# Designing an antibody Fv against a RidA family protein from Halobacteria

Target sequence: MKPIEPAGHSPPVPISPGVTHDDLLFVSGQVPQEPDSGRILGDDVETQTEAVLENLESVLNEADASLDDVVKTQVFLADIADFDGMNEAYETIVPEPYPARSAVEVGGLVGDILVEIEAIAVVDRD

Starting Fv, with heavy chain (HC) and light chain (LC) each numbered sequentially: VH: QVQLVQSGAEVKKPGASVKLSCKASGFTFTYSGISWVRQAPGQGLEWMGEIRIRSRAINYAQKFQGRVTITADTSTSTAYMELSSLRSEDTAVYYCARRLSAFSENASPPERYLFPSWGQGTLVTVSS VL: DIQMTQSPSSLSASVGDKVTITCHASQGISKKLAWYQQKPGKAPKPLIYAASNLQSGVPSRFSGGGSGADYTLTISSLQPEDFATYYCQQHKYRSRTFGQGTKVEIK

Backbone model:
């Protein structure tokens, strides 16, 4: 198990941003926060989804991977009514062929956020 | 006063490489994407690729995959594009263009969907 | 990559004319389409995003429409400063593509 951590950022909670095992990379749930400040980026789900996916890209890039290597995503929404707005941003950013996905409404998200996304990617075995 | 100031014109022989620069000012460089777009004489616009500065993620147009390398230096707020194995049909004006990310303060749909700011363009001439 | 095809390639028009330019995408792009204006020797300038939304500072004589794979740019009453080349661009995917351009010339 090898932890993956974007340069200059250690999480303030007991997680690794990403973990590789064999040819799989597990990416922790990304939130719509600027890493340095913790500020929530955007008031709508479209903007928050864009921020989440860019944060996910930072972890992927640290493992020499990209969104093209993602095979599974899990989308956690504060409100299922935001499903279409999440999809608008998601389909612009996530390349075809799309990964397998679950998208669900949850009882609560840490912070006052609308969306959180975690992912599994296939990476080069080294 | 958003500005993208590009390096000067280049004359190259076939088979050479060229590396162009695009120096940014008047905005937070790390909250941006920088795209490269070229235009051959009398021809249309051709998107080549983009780097997202904060994540360091890069996308290349399929046509240029393997010949183009896009990089950035955050300490100088400068993006670079290198095109290798030049041919006469690579003669064009090369533009850099800014795209905002969701991390930009009050980023609006125009900045996220469009290229609102462009460099002045750099002419690259490939001739024998 | 998505192919973007504009029609016509060029047109001649007079001041005051109504001009319509079409853009066809090789697949549906869900109204994620921009229009740019380019004058000789200048970088392109955005006019419209999301098929129909005018960029700030763009005159109201410019309008956009369409859905699915088929889009239009309309200039309701052509002005002297509107003689330029116009490009559509899909922004549904990160790999952007432009149409080949439509040159609007003085008659």
């Amino acid at each position: 198990m090898k932890p993956i951590e974007p340069a200059g950022h250690s999480p303030p909670v007991p997680i690794s941003p990403g973990v590789t095992h064999d040819d799989l990379l597990f990416v922790s749930g990304q939130v719509p926060q600027e890493p340095d400040s913790g500020r929530i980026l955007g008031d709508d789900v479209e903007t928050q989804t864009e921020a989440v996916l860019e944060n996910l890209e930072s972890v992927l890039n640290e493992a020499d991977a990209s969104l093209d290597d993602v095979v599974k995503t899990q989308v956690f929404l504060a409100d299922i009514a935001d499903f279409d707005g999440m999809n608008e941003a998601y389909e612009t950013i996530v390349p075809e062929p799309y990964p397998a996905r679950s998208a669900v409404e949850v009882g609560g998200l840490v912070g006052d956020i609308l969306v959180e996304i975690e992912a599994i990617a296939v990476v080069d075995r080294d | 006063q958003v500005q993208l100031v590009q390096s000067g014109a280049e004359v190259k022989k076939p088979g050479a490489s060229v590396k162009l620069s695009c120096k940014a000012s008047g905005f937070t460089f790390t909250y941006s994407g920088i795209s490269w777009v070229r235009q051959a004489p009398g021809q249309g616009l051709e998107w080549m690729g983009e780097i997202r500065i904060r994540s360091r993620a890069i996308n290349y147009a399929q046509k240029f995959q393997g010949r183009v390398t896009i990089t950035a230096d955050t300490s100088t707020s400068t993006a670079y594009m290198e095109l290798s194995s030049l041919r006469s049909e690579d003669t064009a004006v090369y533009y850099c263009a800014r795209r905002l990310s969701a991390f930009s303060e009050n980023a609006s749909p125009p900045e996220r969907y469009l290229f609102p700011s462009w460099g002045q363009g750099t002419l690259v001439t490939v001739s024998s | 990559d998505i192919q973007m095809t504009q029609s016509p390639s060029s047109l001649s028009a007079s001041v005051g004319d109504k001009v319509t330019i079409t853009c066809h995408a090789s697949q549906g792009i869900s109204k994620k389409l921009a229009w740019y204006q380019q004058k000789p020797g200048k970088a392109p300038k955005p006019l419209i995003y999301a098929a129909s939304n005018l960029q700030s500072g763009v005159p109201s004589r410019f309008s956009g429409g369409g859905s699915g794979a088929d889009y239009t740019l309309t200039i309701s009453s052509l002005q002297p400063e509107d003689f330029a080349t116009y490009y559509c661009q899909q922004h549904k995917y990160r790999s952007r593509t432009f149409g080949q351009g439509t040159k609007v010339e003085i008659k």

All structures and binding changes here are computed predictions, not experimental observations.

## Design 1

Would adding HC Y31->Q, R54->S, S101->I and F103->W improve the starting design? No, the prediction is a large setback.

Originally, HC Y31 hydrogen-bonds to target E34, and HC R54 rests on target P35 while hydrogen-bonding to N55. HC S101 grazes target E54, and HC F103 lies against target E34, L41, A51 and E54. The variant has no reliable docked structure, and no single mutation can be blamed.

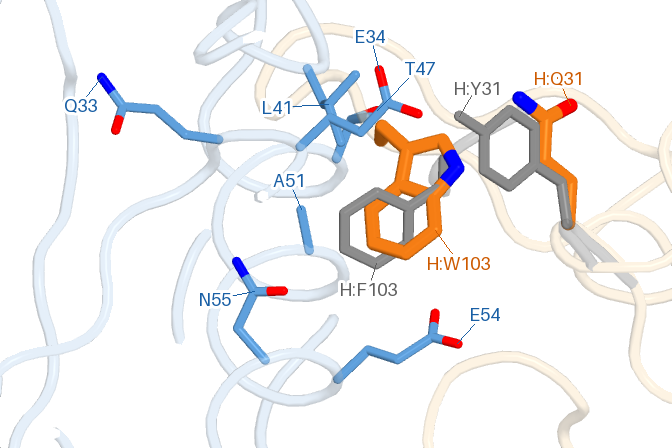
HC F103->W and Y31->Q are overlaid on the earlier pose near target E34, L41 and E54, with old side chains gray, new ones orange and target residues blue. The close-ups each come from a single predicted structure, whose polar contacts are dashed; the text goes by what most predictions agree on, which may be fewer bonds.

## Design 2

Does the HC R112->N variant bind more tightly than the starting design? No, predicted binding is much weaker.

HC R112, in CDR-H3, hydrogen-bonds to target T47 and forms a salt bridge with E50. With asparagine, the binder cannot be placed with confidence. Being shorter and neutral, it probably cannot replace arginine's reach or charge.

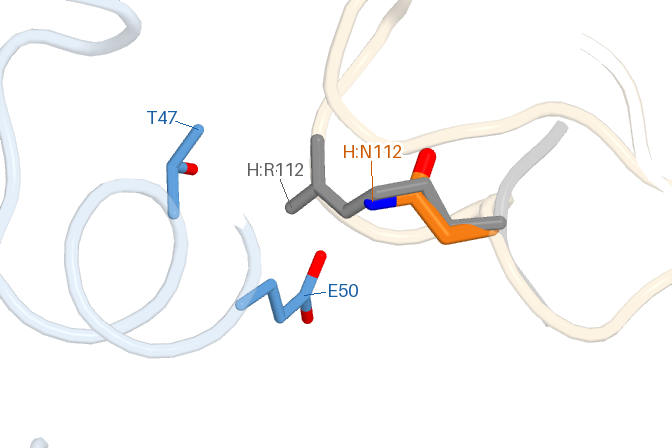
HC R112->N is overlaid on the earlier pose beside target T47 and E50.

## Design 3

If the starting design acquires HC Y31->H, R52->G and F103->T, plus LC K92->L, which way does binding move? Sharply downward, by prediction.

Besides altering the HC Y31 and F103 contacts, this removes the side chain of HC R52, which forms a salt bridge with target E57. LC K92 bonds to target T92 through the backbone, which leucine could in principle preserve. No dependable pose emerges. Losing both a charge pair and a broad ring may explain it, but the effects cannot be separated.

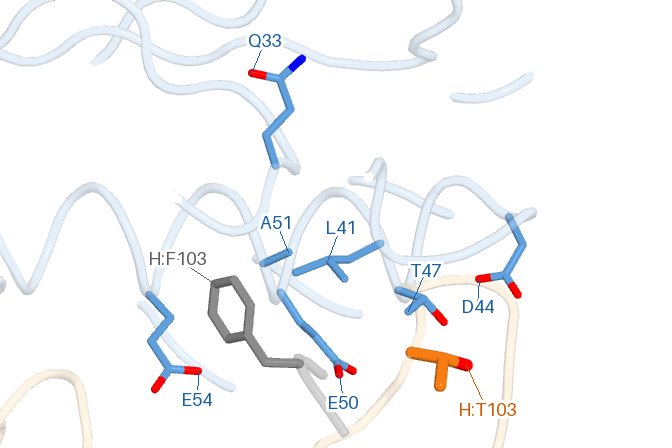
HC F103->T is overlaid on the earlier pose near target L41, A51 and E54.

## Design 4

Do HC G33->A, R54->L, S101->T and A107->S together damage binding? They do; modelled binding suffers badly.

HC G33 and A107 have no steady hold on the target, and HC S101 only brushes target E54. Leucine cannot make the side-chain hydrogen bond of HC R54 to target N55. The new placement is uncertain, however, so the contacts do not identify a cause.

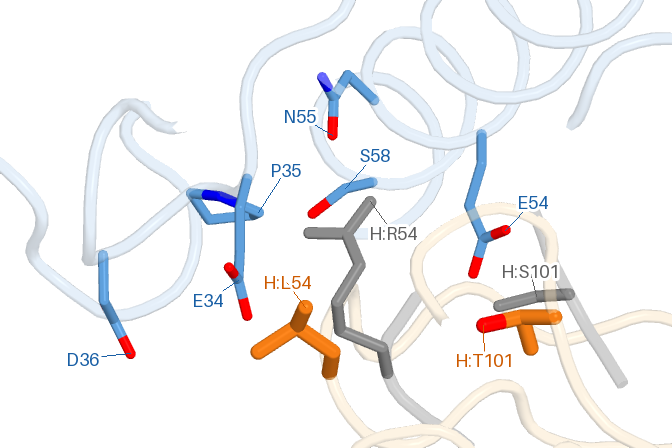
HC R54->L and S101->T are shown near target P35, E54 and N55.

## Design 5

Would a variant with HC Y31->D and A102->P, plus LC Y93->G and R96->L, be an improvement? No, it is a predicted setback.

Beforehand, HC A102 sits against target E50 and A51, LC Y93 hydrogen-bonds to target E96, and LC R96 has no lasting contact. Glycine removes the tyrosine side chain, while aspartate at HC 31 could repel target E34. Without a trustworthy pose, these remain possibilities.

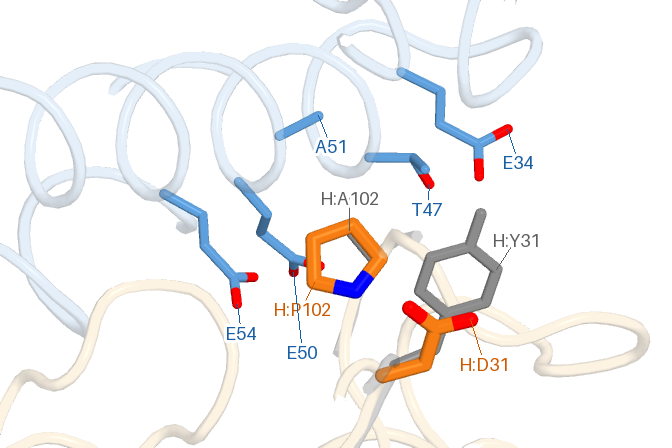
HC A102->P and Y31->D are shown near target E34, E50 and A51.

## Design 6

Does HC Y31->F alone tighten binding? No, computed binding is far weaker, and the starting design remains the best so far.

Phenylalanine keeps the ring but lacks the hydroxyl for hydrogen bonding to target E34. The variant does not dock convincingly. This design may depend on that bond, though an uncertain pose is thin evidence.

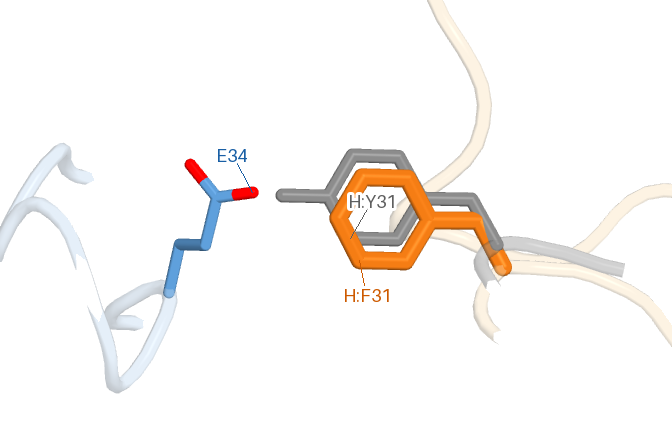
HC Y31->F is shown beside target E34.

## Design 7

Where does binding go if the starting design acquires HC R54->F? Upward, according to the prediction, making this the best design so far.

This CDR-H2 position gives up its hydrogen bond to target N55, but the ring keeps the contact with P35 and also lies against E54 and N55. Elsewhere, HC E105 gains a salt bridge with target R39. A flat, nonpolar face plausibly suits the proline and its surroundings better than a flexible, charged side chain.

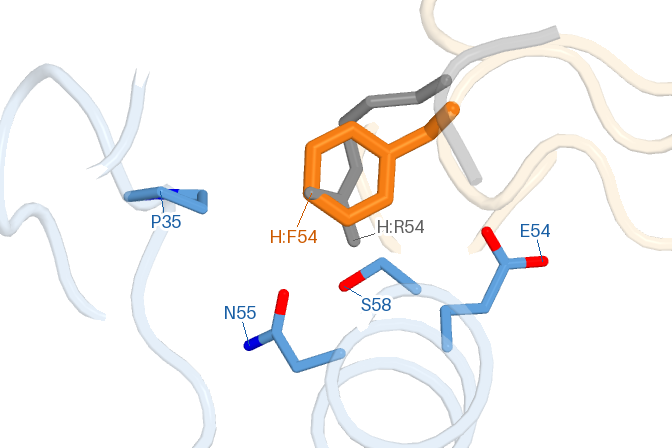
HC R54->F is shown with target P35, E54, N55 and S58.

## Design 8

Does adding HC A57->G harm binding? It doesn't; predicted binding improves greatly, and the mutation is kept alongside HC F54.

The alanine only skims target E57, and glycine lightly touches both E57 and N61. The clearer change is nearby, where HC S55 gains a hydrogen bond to target E57. Removing the methyl group may give CDR-H2 the room or backbone freedom to settle against this helix.

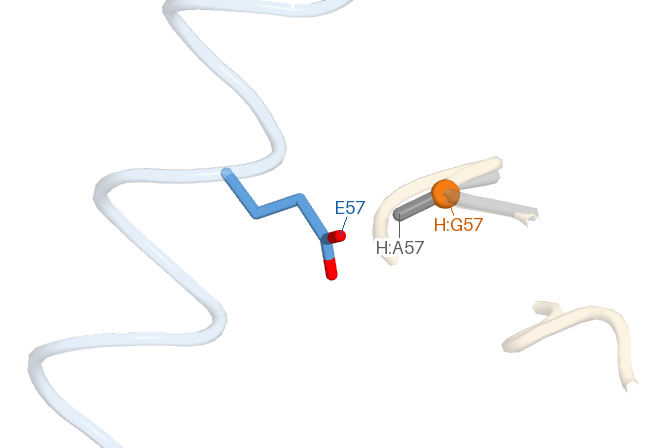
HC A57->G is shown beside target E57.

## Design 9

Would HC Y31->F improve the best design so far, which now carries HC F54 and G57? No, it is a lateral change in the model, so tyrosine stays.

The ring still rests on target E34, and the hydrogen bond is lost. The same mutation was very costly in design 6. Perhaps the remodelled CDR-H2 now holds the binder well enough to make that bond dispensable.

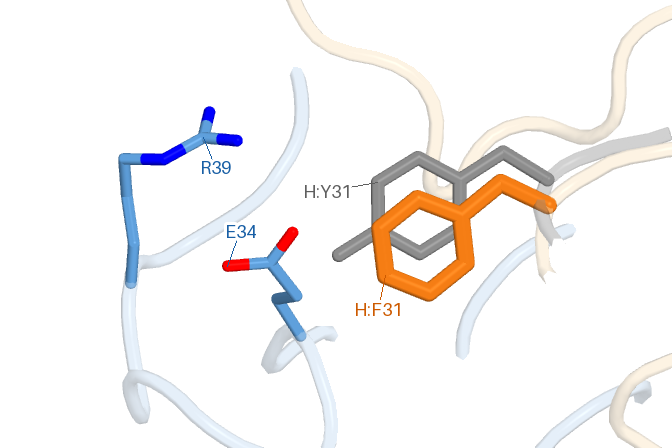
HC Y31->F is shown near target E34 and R39.

## Design 10

Does the HC L100->P variant bind more tightly than the best design so far? No, predicted binding is essentially unchanged, and leucine is retained.

Neither residue makes steady contact with the target. Proline restricts the backbone, but CDR-H3 appears to tolerate that here without benefiting.

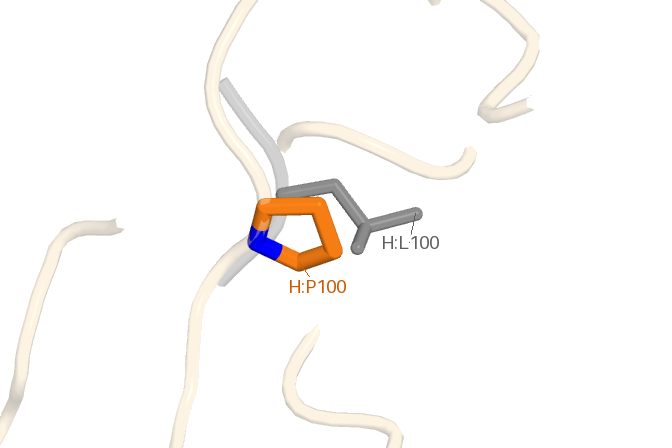
HC L100->P is shown, with no target residue close enough to draw.

## Design 11

Which way does binding move with HC G33->A, S101->T, A102->P and Y113->W? Upward, the model predicts, and all four are carried forward.

Threonine at HC 101 turns a faint touch on target E54 into real packing, while proline at HC 102 preserves the contact with target E50 and A51. HC 33 still has no steady contact, and HC 113 loses its slight one with target E50. HC F54 also stops packing against target S58, as does HC S55 against target E54.

A snugger, stiffer CDR-H3 could explain the gain, but no mutation is isolated. Three of them appeared in designs 4 and 5, so a poor combination does not condemn each member.

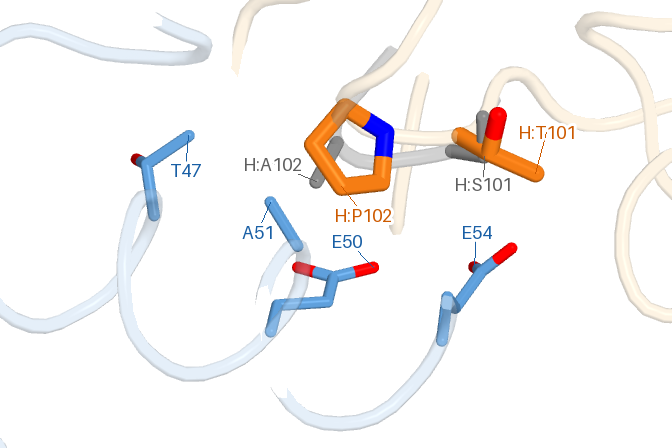
HC A102->P and S101->T are shown with target E50, A51 and E54.

## Design 12

Is binding hurt by HC G57->R, P102->R and F103->T, together with LC Y93->K? It is; the predicted loss is large.

Arginines replace the compact HC G57, near target E57 and N61, and HC P102, against target E50 and A51. HC F103 had been packing against target E34, L41, E54 and N55, with a backbone hydrogen bond to R39. LC Y93 only grazed target E91, T92 and E96. No credible pose results. Crowding or the missing ring may outweigh any attraction to this acidic surface.

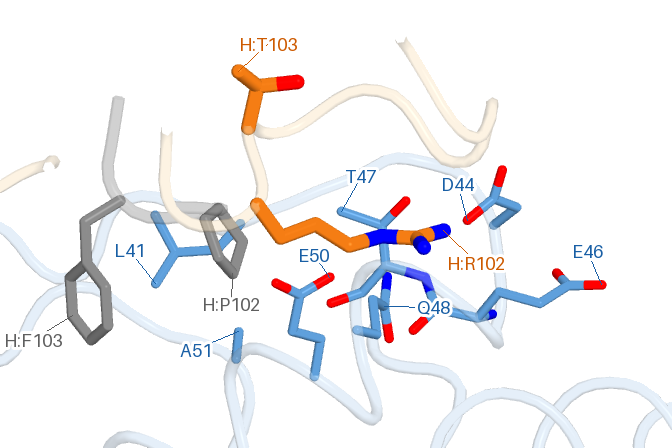
HC F103->T and P102->R are overlaid on the earlier pose near target L41, E50 and A51.

## Design 13

Would switching to the HC T101->R variant be an improvement? No, it is a major predicted setback.

Arginine keeps threonine's packing against target E54 and adds a salt bridge to it. HC P102 gains contact with target E54, and HC F103 with target A51. These contacts do not explain the loss, though confining a long, charged side chain may carry a cost.

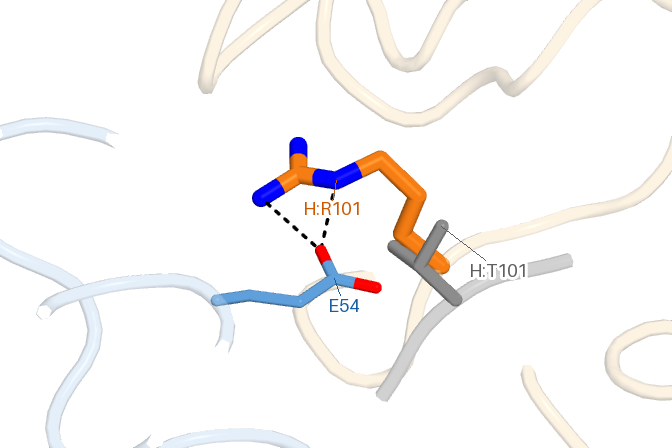
HC T101->R is shown beside target E54.

## Design 14

Does HC G57->Y give tighter binding than the best design so far? No, binding is computed to be much weaker.

Where glycine barely met the target, tyrosine presses on target E57 and S66. HC R52 and S55 gain contacts with target E54, but R52 loses its salt bridge to target E57. HC S55 also loses its hydrogen bond to target E57 and its packing against S58. The bulky ring seems to displace the loop, consistent with glycine outperforming alanine.

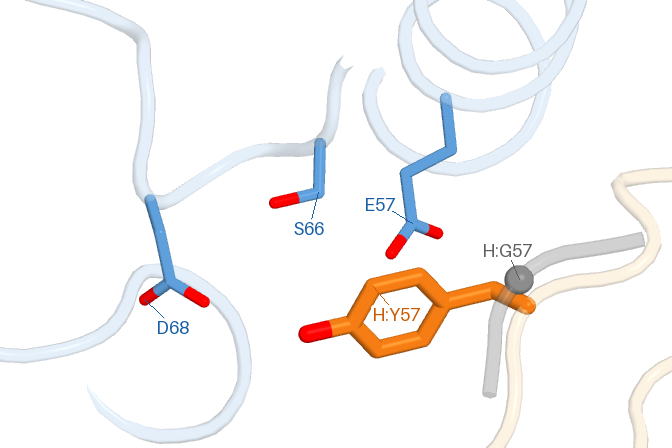
HC G57->Y is shown near target E57, S66 and D68.

## What the predictions favor

Design 11 is the best overall, predicted to bind far better than the start, with a confidently modelled interface. It carries HC G33->A, R54->F, A57->G, S101->T, A102->P and Y113->W.

Final sequence: VH: QVQLVQSGAEVKKPGASVKLSCKASGFTFTYSAISWVRQAPGQGLEWMGEIRIFSRGINYAQKFQGRVTITADTSTSTAYMELSSLRSEDTAVYYCARRLTPFSENASPPERWLFPSWGQGTLVTVSS VL: DIQMTQSPSSLSASVGDKVTITCHASQGISKKLAWYQQKPGKAPKPLIYAASNLQSGVPSRFSGGGSGADYTLTISSLQPEDFATYYCQQHKYRSRTFGQGTKVEIK

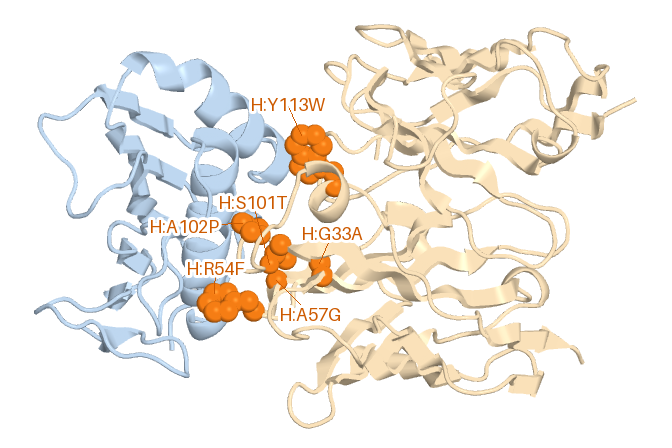
The final complex shows the target in pale blue, the binder in pale orange and the changed side chains as orange spheres.

The predictions favor positive side chains positioned to meet the target's helical glutamates. HC R112 pairs with target E50, HC R52 and LC R94 with E57, HC R56 with E62, and LC K32 with E88. Of these, only HC R112 was tested alone. Hydrogen bonds from HC S55 to target E57, HC R56 to target N61, and LC K92 and R94 through the backbone to target T92 add support.

They also favor aromatic rings at HC 54, against target P35, and HC 103, against target E34, L41, E54 and N55. Compact residues suit the close approaches: glycine at HC 57 and, tested only in combination, threonine at HC 101 and proline at HC 102.

The changes to avoid are bulk at HC 57, a short neutral residue at HC 112 and arginine at HC 101. Replacing HC F103 looks risky too, though it was never tested alone. Even on this acidic target, an extra salt bridge does not guarantee better predicted binding.